An acidic protein surface is a demanding place to bind. Its carboxylates are well solvated, and an antibody that covers them must replace that water with hydrogen bonds or countercharges, while also fitting the nonpolar patches in between. The target here, a DUF3775 domain-containing protein from Rhodobacterales, poses this problem across helices and loops rich in aspartate and glutamate.

The target sequence is: MTELAIPPHALRRMIEQLRTLSVADTPSEDAGHDMRRGELQAEIEALDRDQQHELVALLWLGRGDFTDDEWEDAVALARERHVGPCFDYVMSHPMAADELAAGLEEIGHDDVLSDVSR

The starting antibody Fv is: VH: EVQLVESGGGLVQPGGSLRLSCAASGFEFEKNWMNWVRQAPGKGLEWVSYISKKSSLIYYADSVKGRFTISRDNAKNSLYLQMNSLRAEDTAVYYCARNDYLTIDGRTRRAVDYWGQGTLVTVSS VL: DIVMTQSPLSLPVTPGEPASISCRSSQSLVDFAGKKKLDWYLQKPGQSPQLLIYLASNRASGVPDRFSGSGSGTDFTLKISRVEAEDVGVYYCMQSHARETFGQGTRLEIK

Predicted starting complex, target first:
């Protein structure tokens, strides 16, 4: 059984925040976008190192680079490779929200997303 | 034996709608990501959409966004593509395709490894 | 979207001779995990596409060893050491580093 150090509600919140940022809700007003971006950055930076490695590993699972049987290998690689600031790495992936959701699907934690009608 | 059998293609007028189906057998359908890929007559391949195992990730090519809807029913081993507001440039053979994990030397990659035979959609007056 | 450019678009080959197909991407296909997100497909006349090479260099099941892939970054190559009549068809590269896109295809023909 795969257990996550990141709390499930924090993951759902981050996915929702990423989806909000990818929707152009203020193309003529950037201040609201900057505030929401800063809120997400603070959320990710509040994660400890192990939780940040899990977030990166979830992203990689969703991208198809690892299977569910390889969860611990993905986390270990995230630790070894040190992707730099985790927020910057996540934001470098325009599909990050969907990739994190797919990663949760891969390890059987898609119930985190159940209130979105799944 | 893996099989993917597309159906639902045909002739439709511009602005019309059509629903494609893909019946899967010979593998555990619910454990695979699924794709639609199309090929206009005499042209190259164009990726249309994919859907994850439980539909947590759904993605569309820009050319079909807002008009096409991918879905799956894992209990029926079936993949669907609802196509609305069809245009002449949607004329193509539509392939159902499976993504599976390919592992070699401890390296894993999800890749499109099997394609159905396709179903022809013609959008014309 | 990542633009994939193949060359040549048409490749007439004498049977038994080698062939080489180039695929270039508008941005690197190597991710931080070190995976080269480039696959090759062959569509033989009248058939559906079939996977030849994944992760730039790994042959899919049943693919003869005369097919090989190489490359990194933005430049990738498919080679056929000795072309046979059954190799006729259109070869496509596809990237999956981002939203999947195909090259234009290279039509391989026997002279």
């Amino acid at each position: 059984m795969t257990e996550l150090a990141i709390p499930p509600h924090a993951l759902r919140r981050m996915i929702e925040q990423l989806r909000t940022l990818s929707v152009a809700d203020t193309p003529s007003e950037d201040a609201g976008h900057d505030m929401r971006r800063g809120e997400l950055q603070a959320e990710i930076e509040a994660l400890d190192r192990d939780q940040q490695h899990e977030l990166v590993a979830l992203l990689w699972l969703g991208r198809g680079d690892f299977t569910d049987d390889e969860w611990e290998d993905a986390v270990a690689l995230a630790r070894e490779r040190h992707v730099g600031p985790c927020f910057d790495y996540v934001m470098s992936h325009p599909m990050a929200a969907d990739e994190l959701a797919a990663g949760l699907e891969e390890i059987g934690h898609d119930d985190v997303l159940s209130d979105v009608s799944r | 034996e893996v099989q993917l059998v597309e159906s639902g293609g045909g002739l439709v007028q511009p602005g019309g709608s059509l629903r494609l189906s893909c019946a899967a057998s010979g593998f555990e359908f619910e454990k695979n990501w699924m794709n639609w890929v199309r090929q206009a007559p005499g042209k190259g391949l164009e990726w249309v959409s994919y859907i994850s195992k439980k539909s947590s990730l759904i993605y569309y090519a820009d050319s079909v966004k807002g008009r096409f809807t991918i879905s799956r029913d894992n209990a029926k081993n079936s993949l669907y593509l609802q196509m609305n507001s069809l245009r002449a440039e949607d004329t193509a053979v539509y392939y159902c395709a499976r993504n599976d994990y390919l592992t070699i030397d401890g390296r894993t990659r999800r890749a499109v490894d099997y394609w159905g035979q396709g179903t022809l959609v013609t959008v014309s007056s | 979207d990542i633009v994939m450019t193949q060359s040549p678009l048409s490749l007439p080959v004498t049977p038994g001779e080698p062939a080489s197909i180039s695929c270039r991407s508008s941005q690197s296909l190597v991710d931080f995990a070190g995976k080269k997100k480039l696959d090759w497909y062959l569509q033989k006349p009248g058939q559906s596409p079939q996977l030849l090479i994944y992760l730039a260099s790994n042959r899919a099941s049943g693919v003869p060893d005369r097919f090989s892939g190489s490359g990194s970054g933005t430049d990738f190559t498919l080679k056929i050491s000795r072309v046979e009549a059954e190799d006729v068809g259109v070869y496509y590269c596809m990237q999956s580093h981002a939203r999947e896109t195909f090259g234009q295809g290279t039509r391989l023909e026997i002279k």

All structures and outcomes here are computed rather than measured, with each substitution's effect inferred from a prediction of the complex. Numbering is sequential along each chain, antibody residues are marked heavy or light, and unmarked residues belong to the target. Each design is compared with its parent, the best sequence so far.

In the starting model, heavy CDR2 lies along the target helix bearing A102, E105 and E106. Heavy CDR3 and the light chain meet the stretch from G62 to E70.

What happens with heavy R109K and light K37W? Predicted affinity is lower. Light K37 forms a salt bridge with D65, though it also sits near the positive R63. Tryptophan rests against both without offering a charge, and the pose shifts, with light K35 now pairing with D65. Heavy 109 only grazes the target as either residue. The lost charge may matter, but the two substitutions cannot be separated.

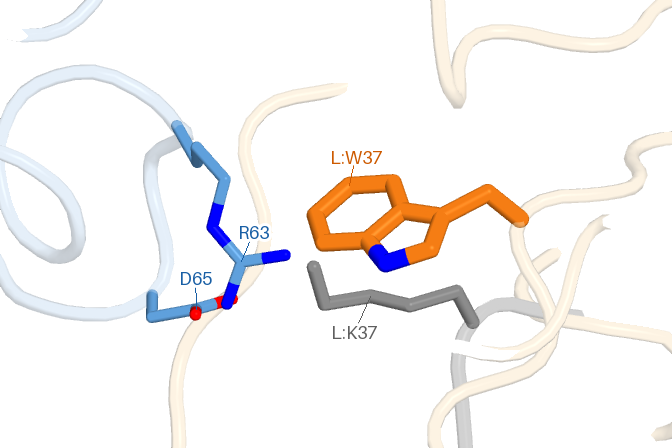
Light K37W beside target R63 and D65, with the old side chain in gray, the new one in orange and target residues in blue. In every panel, a dashed line is a polar contact in that particular model; the discussion ignores those that don't recur across predictions.

How does heavy S52N/S55P/I58F fare? It is a much poorer predicted binder. Heavy S52 hydrogen-bonds to E105, whereas asparagine merely brushes A102, and neither the proline nor the phenylalanine finds a lasting contact. The antibody shifts, losing the backbone hydrogen bonds from heavy K53 and K54 to E105 and the bond from heavy W33 to E106. Together, the substitutions probably disturb a loop shaped to cradle E105.

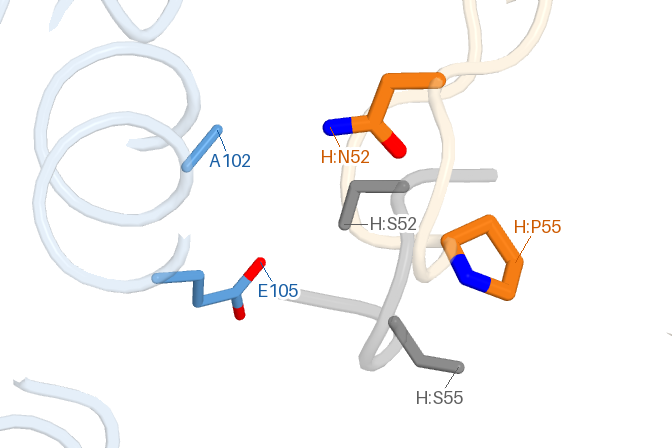
Heavy S52N and S55P near target A102 and E105.

What does heavy K53H do on its own? It is predicted to be severely damaging. The lysine binds E105 through its backbone and forms a salt bridge with E106. Histidine is shorter and mostly neutral, so it is probably a poor partner for that carboxylate. The model cannot place this antibody reliably, leaving no new contacts to examine.

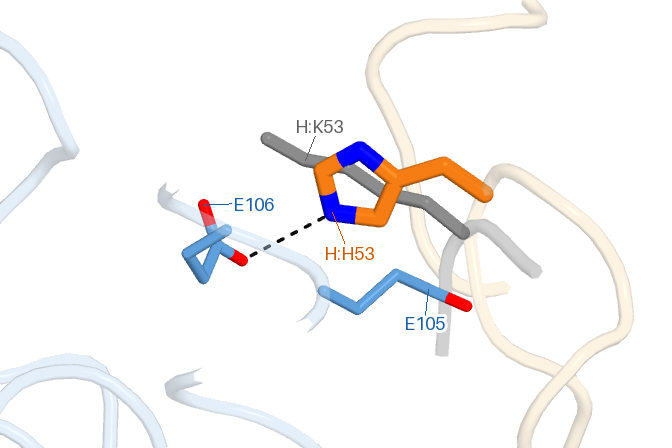
Heavy K53H with target E105 and E106.

What about heavy Y101W/R109Y with light F32S? The combination lowers predicted affinity. Heavy Y101 lies against G64 and T67 and hydrogen-bonds to E106, while tryptophan keeps only the T67 contact. Heavy Y109 makes no stable contact. At light 32, serine gains a hydrogen bond to R63 but gives up the phenylalanine's packing against V83 and Y89 and its backbone bond to R81. Any of these losses could contribute.

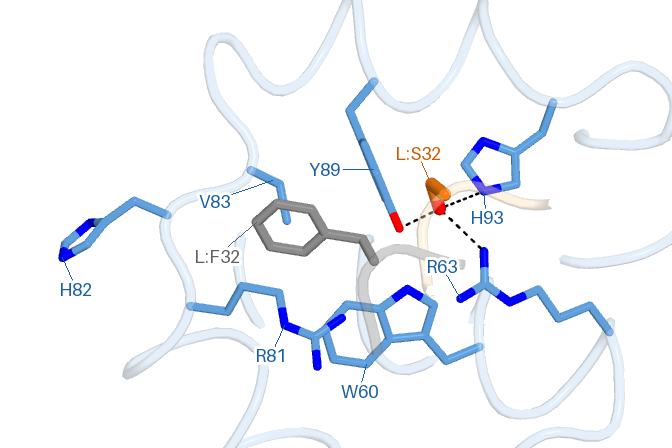
Light F32S among target R63, R81, V83 and Y89.

Where do heavy S56Y/T108S and light A33P lead? They are predicted to be advantageous, and this design becomes the parent. Heavy Y56 gives up the serine's side-chain hydrogen bond to E105 but keeps the backbone one, and its ring reaches D110 and L113. Heavy S108 holds E70 through its backbone as well as its side chain, and light P33 settles against L77, which alanine scarcely reached. Broader packing plausibly outweighs the losses, which include light F32's bond to R81, though no single substitution can take the credit.

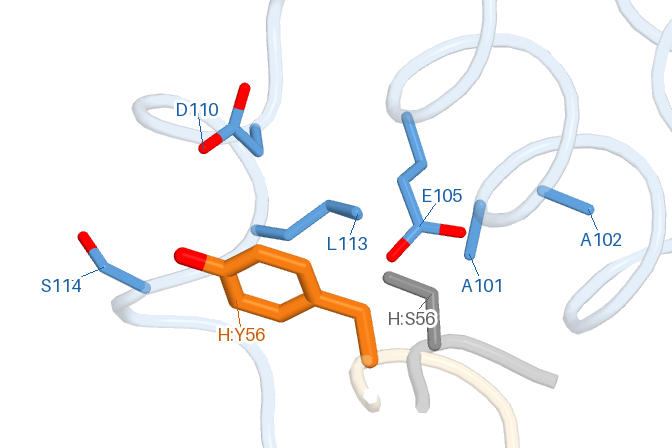
Heavy S56Y near target E105, D110 and L113.

What comes of heavy R107F with light R99A? Predicted affinity is higher, so both are carried forward. Heavy R107 only skims E70 and L77, and phenylalanine has no consistent contact in this model. Light A99 touches M95, where the arginine had no partner. Elsewhere, light D31 gains a hydrogen bond to H93, while heavy R110 loses its salt bridge to E106. The contacts explain little, but evidently positive charge is not useful everywhere against an acidic target.

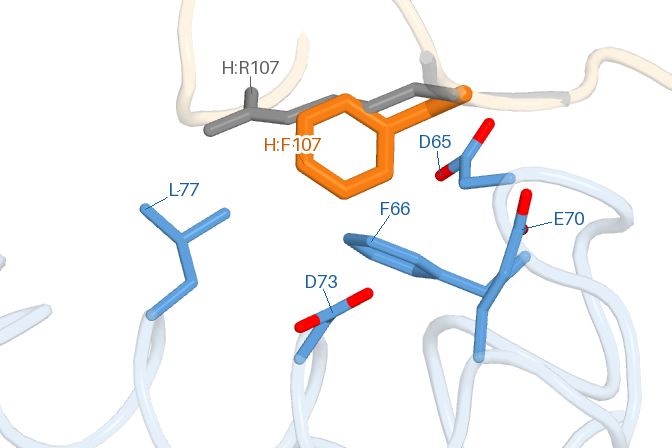
Heavy R107F near target F66, E70, D73 and L77.

How does heavy F107I compare? It is a far poorer predicted binder. Neither side chain holds a steady contact with the target, so the cause is unclear. Heavy R110 regains its salt bridge, but light H97 loses a backbone hydrogen bond to R63. Isoleucine branches close to the backbone and might alter the shape of heavy CDR3, in which case hydrophobicity alone would not be enough here.

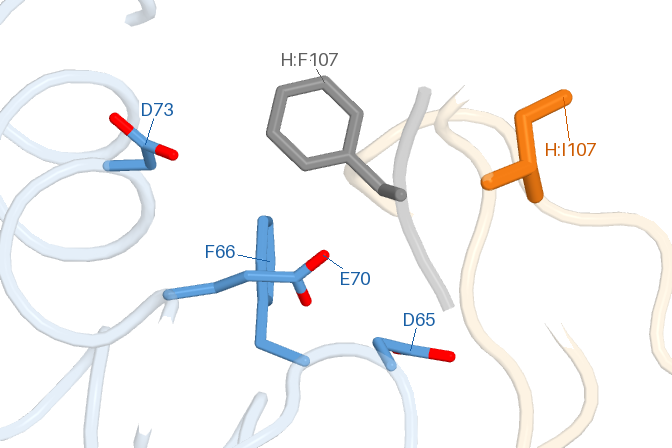
Heavy F107I near target F66, E70 and D73.

What is the effect of heavy Y56W/Y101T? Predicted affinity is sharply lower. Heavy W56 spreads over A101, E105, L113 and R118 but lacks the backbone hydrogen bond to E105. Heavy T101 loses all of the tyrosine's contacts, including the bond to E106. The pose moves, and heavy S108 and R110 lose bonds to E70 and G62. Both substitutions remove links to the helix's glutamates, so either could be responsible.

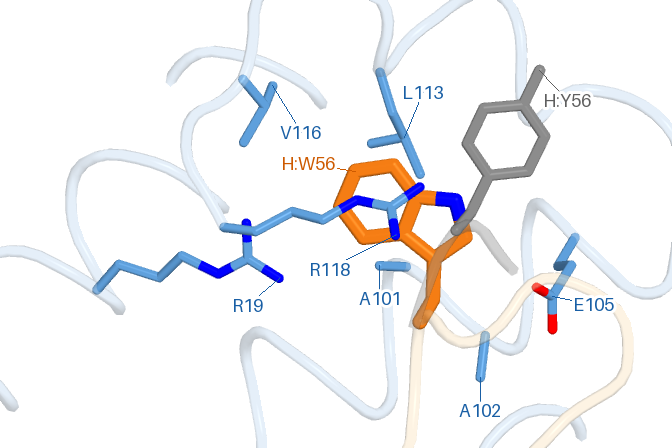
Heavy Y56W among target A101, E105, L113 and R118.

How does the interface respond to heavy R110M? The substitution is predicted to be highly damaging. Methionine preserves the packing and backbone pairing with G64, but it cannot donate the arginine's hydrogen bond to the G62 backbone. Heavy W33 and Y56 also lose their bonds to E106 and E105. The guanidinium group seems to help hold the antibody in register across both loop and helix.

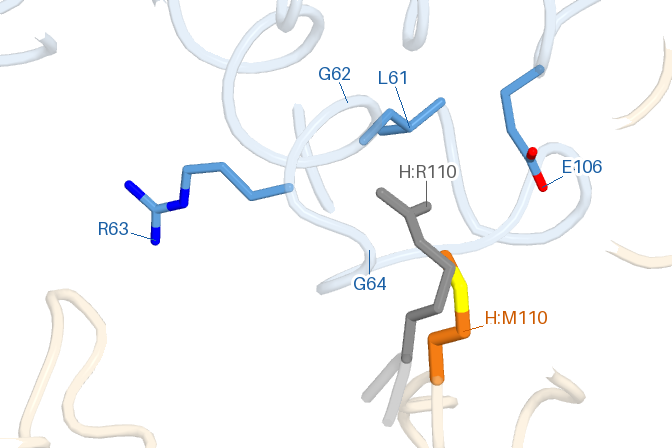
Heavy R110M with target G62, G64 and E106.

And heavy R109N? Predicted affinity is much lower here. The arginine just grazes G64, and asparagine does little more at G64 and D65, so direct contacts do not account for the drop. The visible losses are in the light chain, where light D31 releases Y89 and H93, and light H97 loses its backbone bond to R63. Heavy R109 may support the arrangement of neighboring loops.

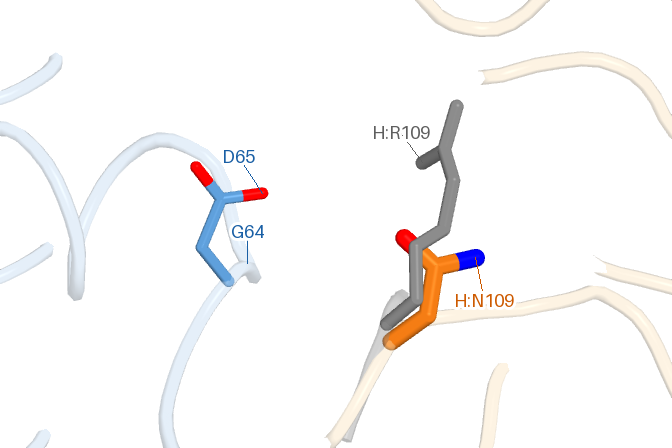
Heavy R109N beside target G64 and D65.

What does heavy L57F bring? It makes a poorer predicted binder. Leucine fits against D98, A101 and A102, while phenylalanine trades A101 for M95. Heavy CDR3 gains hydrogen bonds, but heavy K53 loses packing against E106 and light D31 loses its bonds to Y89 and H93. The ring may fit this alanine patch less well, unsettling contacts farther away.

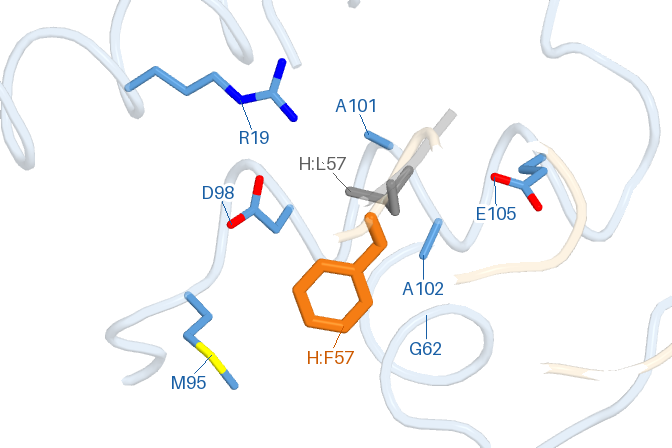
Heavy L57F near target M95, D98, A101 and A102.

What follows from heavy D105S with light K37R? The pair is predicted to be very damaging, and no dependable binding arrangement emerges. In the parent, heavy D105 has no regular target contact, while light K37 pairs with D65. The aspartate might help organize heavy CDR3, or the arginine might fit badly beside R63, but this design cannot tell us which.

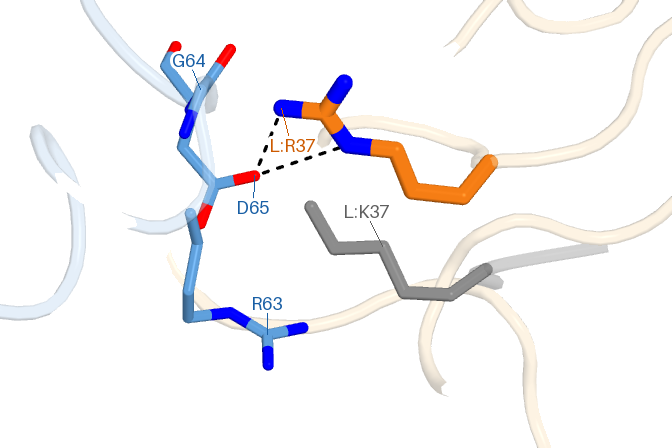
Light K37R with target R63, G64 and D65.

What if light K37R is paired with heavy R109V instead? Predicted affinity is lower than the parent's, though the drop is less severe. Light R37 keeps the D65 salt bridge and adds a hydrogen bond to the R63 backbone, while pressing against that like-charged residue. Heavy V109, like the arginine it replaces, hardly meets G64, and heavy L57 loses A101. Light R37 can therefore be accommodated, which casts some suspicion on heavy D105S in the previous design.

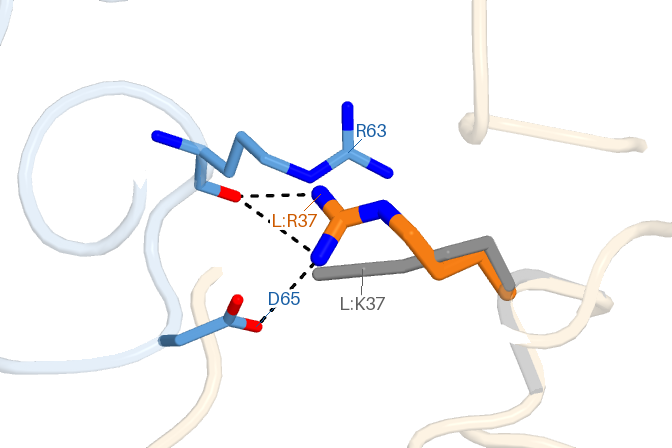
Light K37R with target R63 and D65.

How do heavy L57A and light D31T/F32L perform together? They are predicted to be damaging. By now, light D31 forms a salt bridge with R63 and hydrogen-bonds to Y89 and H93, all of which threonine forfeits. Heavy A57 no longer reaches A101, while light L32 keeps the phenylalanine's W60 contact and adds V83. Losing the aspartate's network is a plausible cause, although it is not isolated.

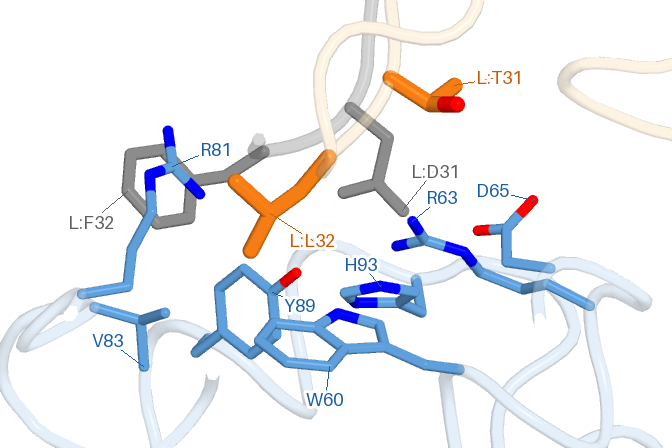
Light D31T and F32L among target W60, R63, V83, Y89 and H93.

What happens with light K35N? Predicted affinity is higher, and this becomes the parent. The lysine lies against D65, with a salt bridge and a hydrogen bond to its backbone. Asparagine makes a simple hydrogen bond to D65, and heavy R109 now packs against that residue and bonds to its backbone. Heavy S108 also gains a backbone bond to E70. With light K37 already supplying a countercharge, a shorter, neutral side chain may leave more room for heavy CDR3.

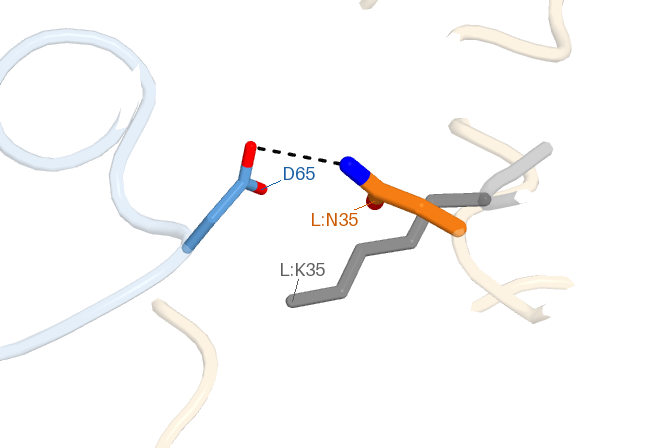
Light K35N beside target D65.

What does light H97L do? It is a poorer predicted binder. Histidine hydrogen-bonds to R63 through both side chain and backbone, whereas leucine makes no lasting contact. Light D31 and A98 also lose their packing against H93 and P94. A polar side chain seems to help secure this edge of the interface.

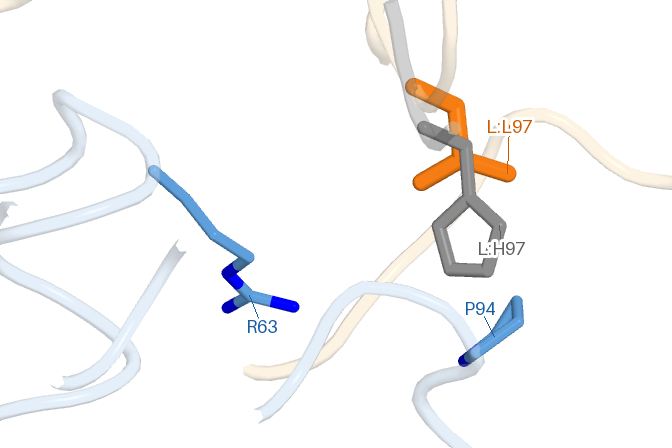
Light H97L near target R63 and P94.

The best design overall carries heavy S56Y/R107F/T108S and light A33P/K35N/R99A. It is a far better predicted binder than the start, and its interface is modelled with confidence. In this model, heavy F107 rests against F66 and D73, and heavy R110 again forms a salt bridge with E106.

Its sequence is: VH: EVQLVESGGGLVQPGGSLRLSCAASGFEFEKNWMNWVRQAPGKGLEWVSYISKKSYLIYYADSVKGRFTISRDNAKNSLYLQMNSLRAEDTAVYYCARNDYLTIDGFSRRAVDYWGQGTLVTVSS VL: DIVMTQSPLSLPVTPGEPASISCRSSQSLVDFPGNKKLDWYLQKPGQSPQLLIYLASNRASGVPDRFSGSGSGTDFTLKISRVEAEDVGVYYCMQSHAAETFGQGTRLEIK

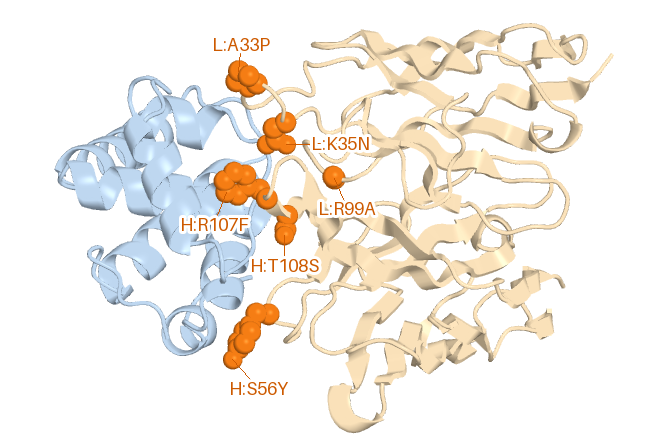
The whole final complex, with the target in pale blue, the antibody in pale orange and side chains that differ from the start as orange spheres.

Against this target, the predictions favor precise polar contacts bordered by well-fitted packing. On the helix, E105 wants hydrogen bonds from heavy S52 and the heavy CDR2 backbone, while E106 is held by heavy W33, K53, Y101 and R110. Heavy K53 and R110 have the clearest case for staying long and basic. Nearby, the favored residues are leucine at heavy 57, over the target's alanines, and tyrosine at heavy 56, reaching L113, though that tyrosine arrived with other substitutions.

Around the target's loop, the predictions favor phenylalanine at heavy 107, a small hydroxyl at heavy 108 for E70, and arginine at heavy 109. D65 is best served by lysine at light 37 with neutral asparagine at light 35, and R63 by aspartate at light 31 and histidine at light 97. The changes to avoid are those that reshape heavy CDR2, replace hydrogen-bonding side chains with nonpolar ones, or crowd positive charge around D65. Heavy CDR3 deserves particular care, since even residues that scarcely meet the target can strongly affect predicted affinity.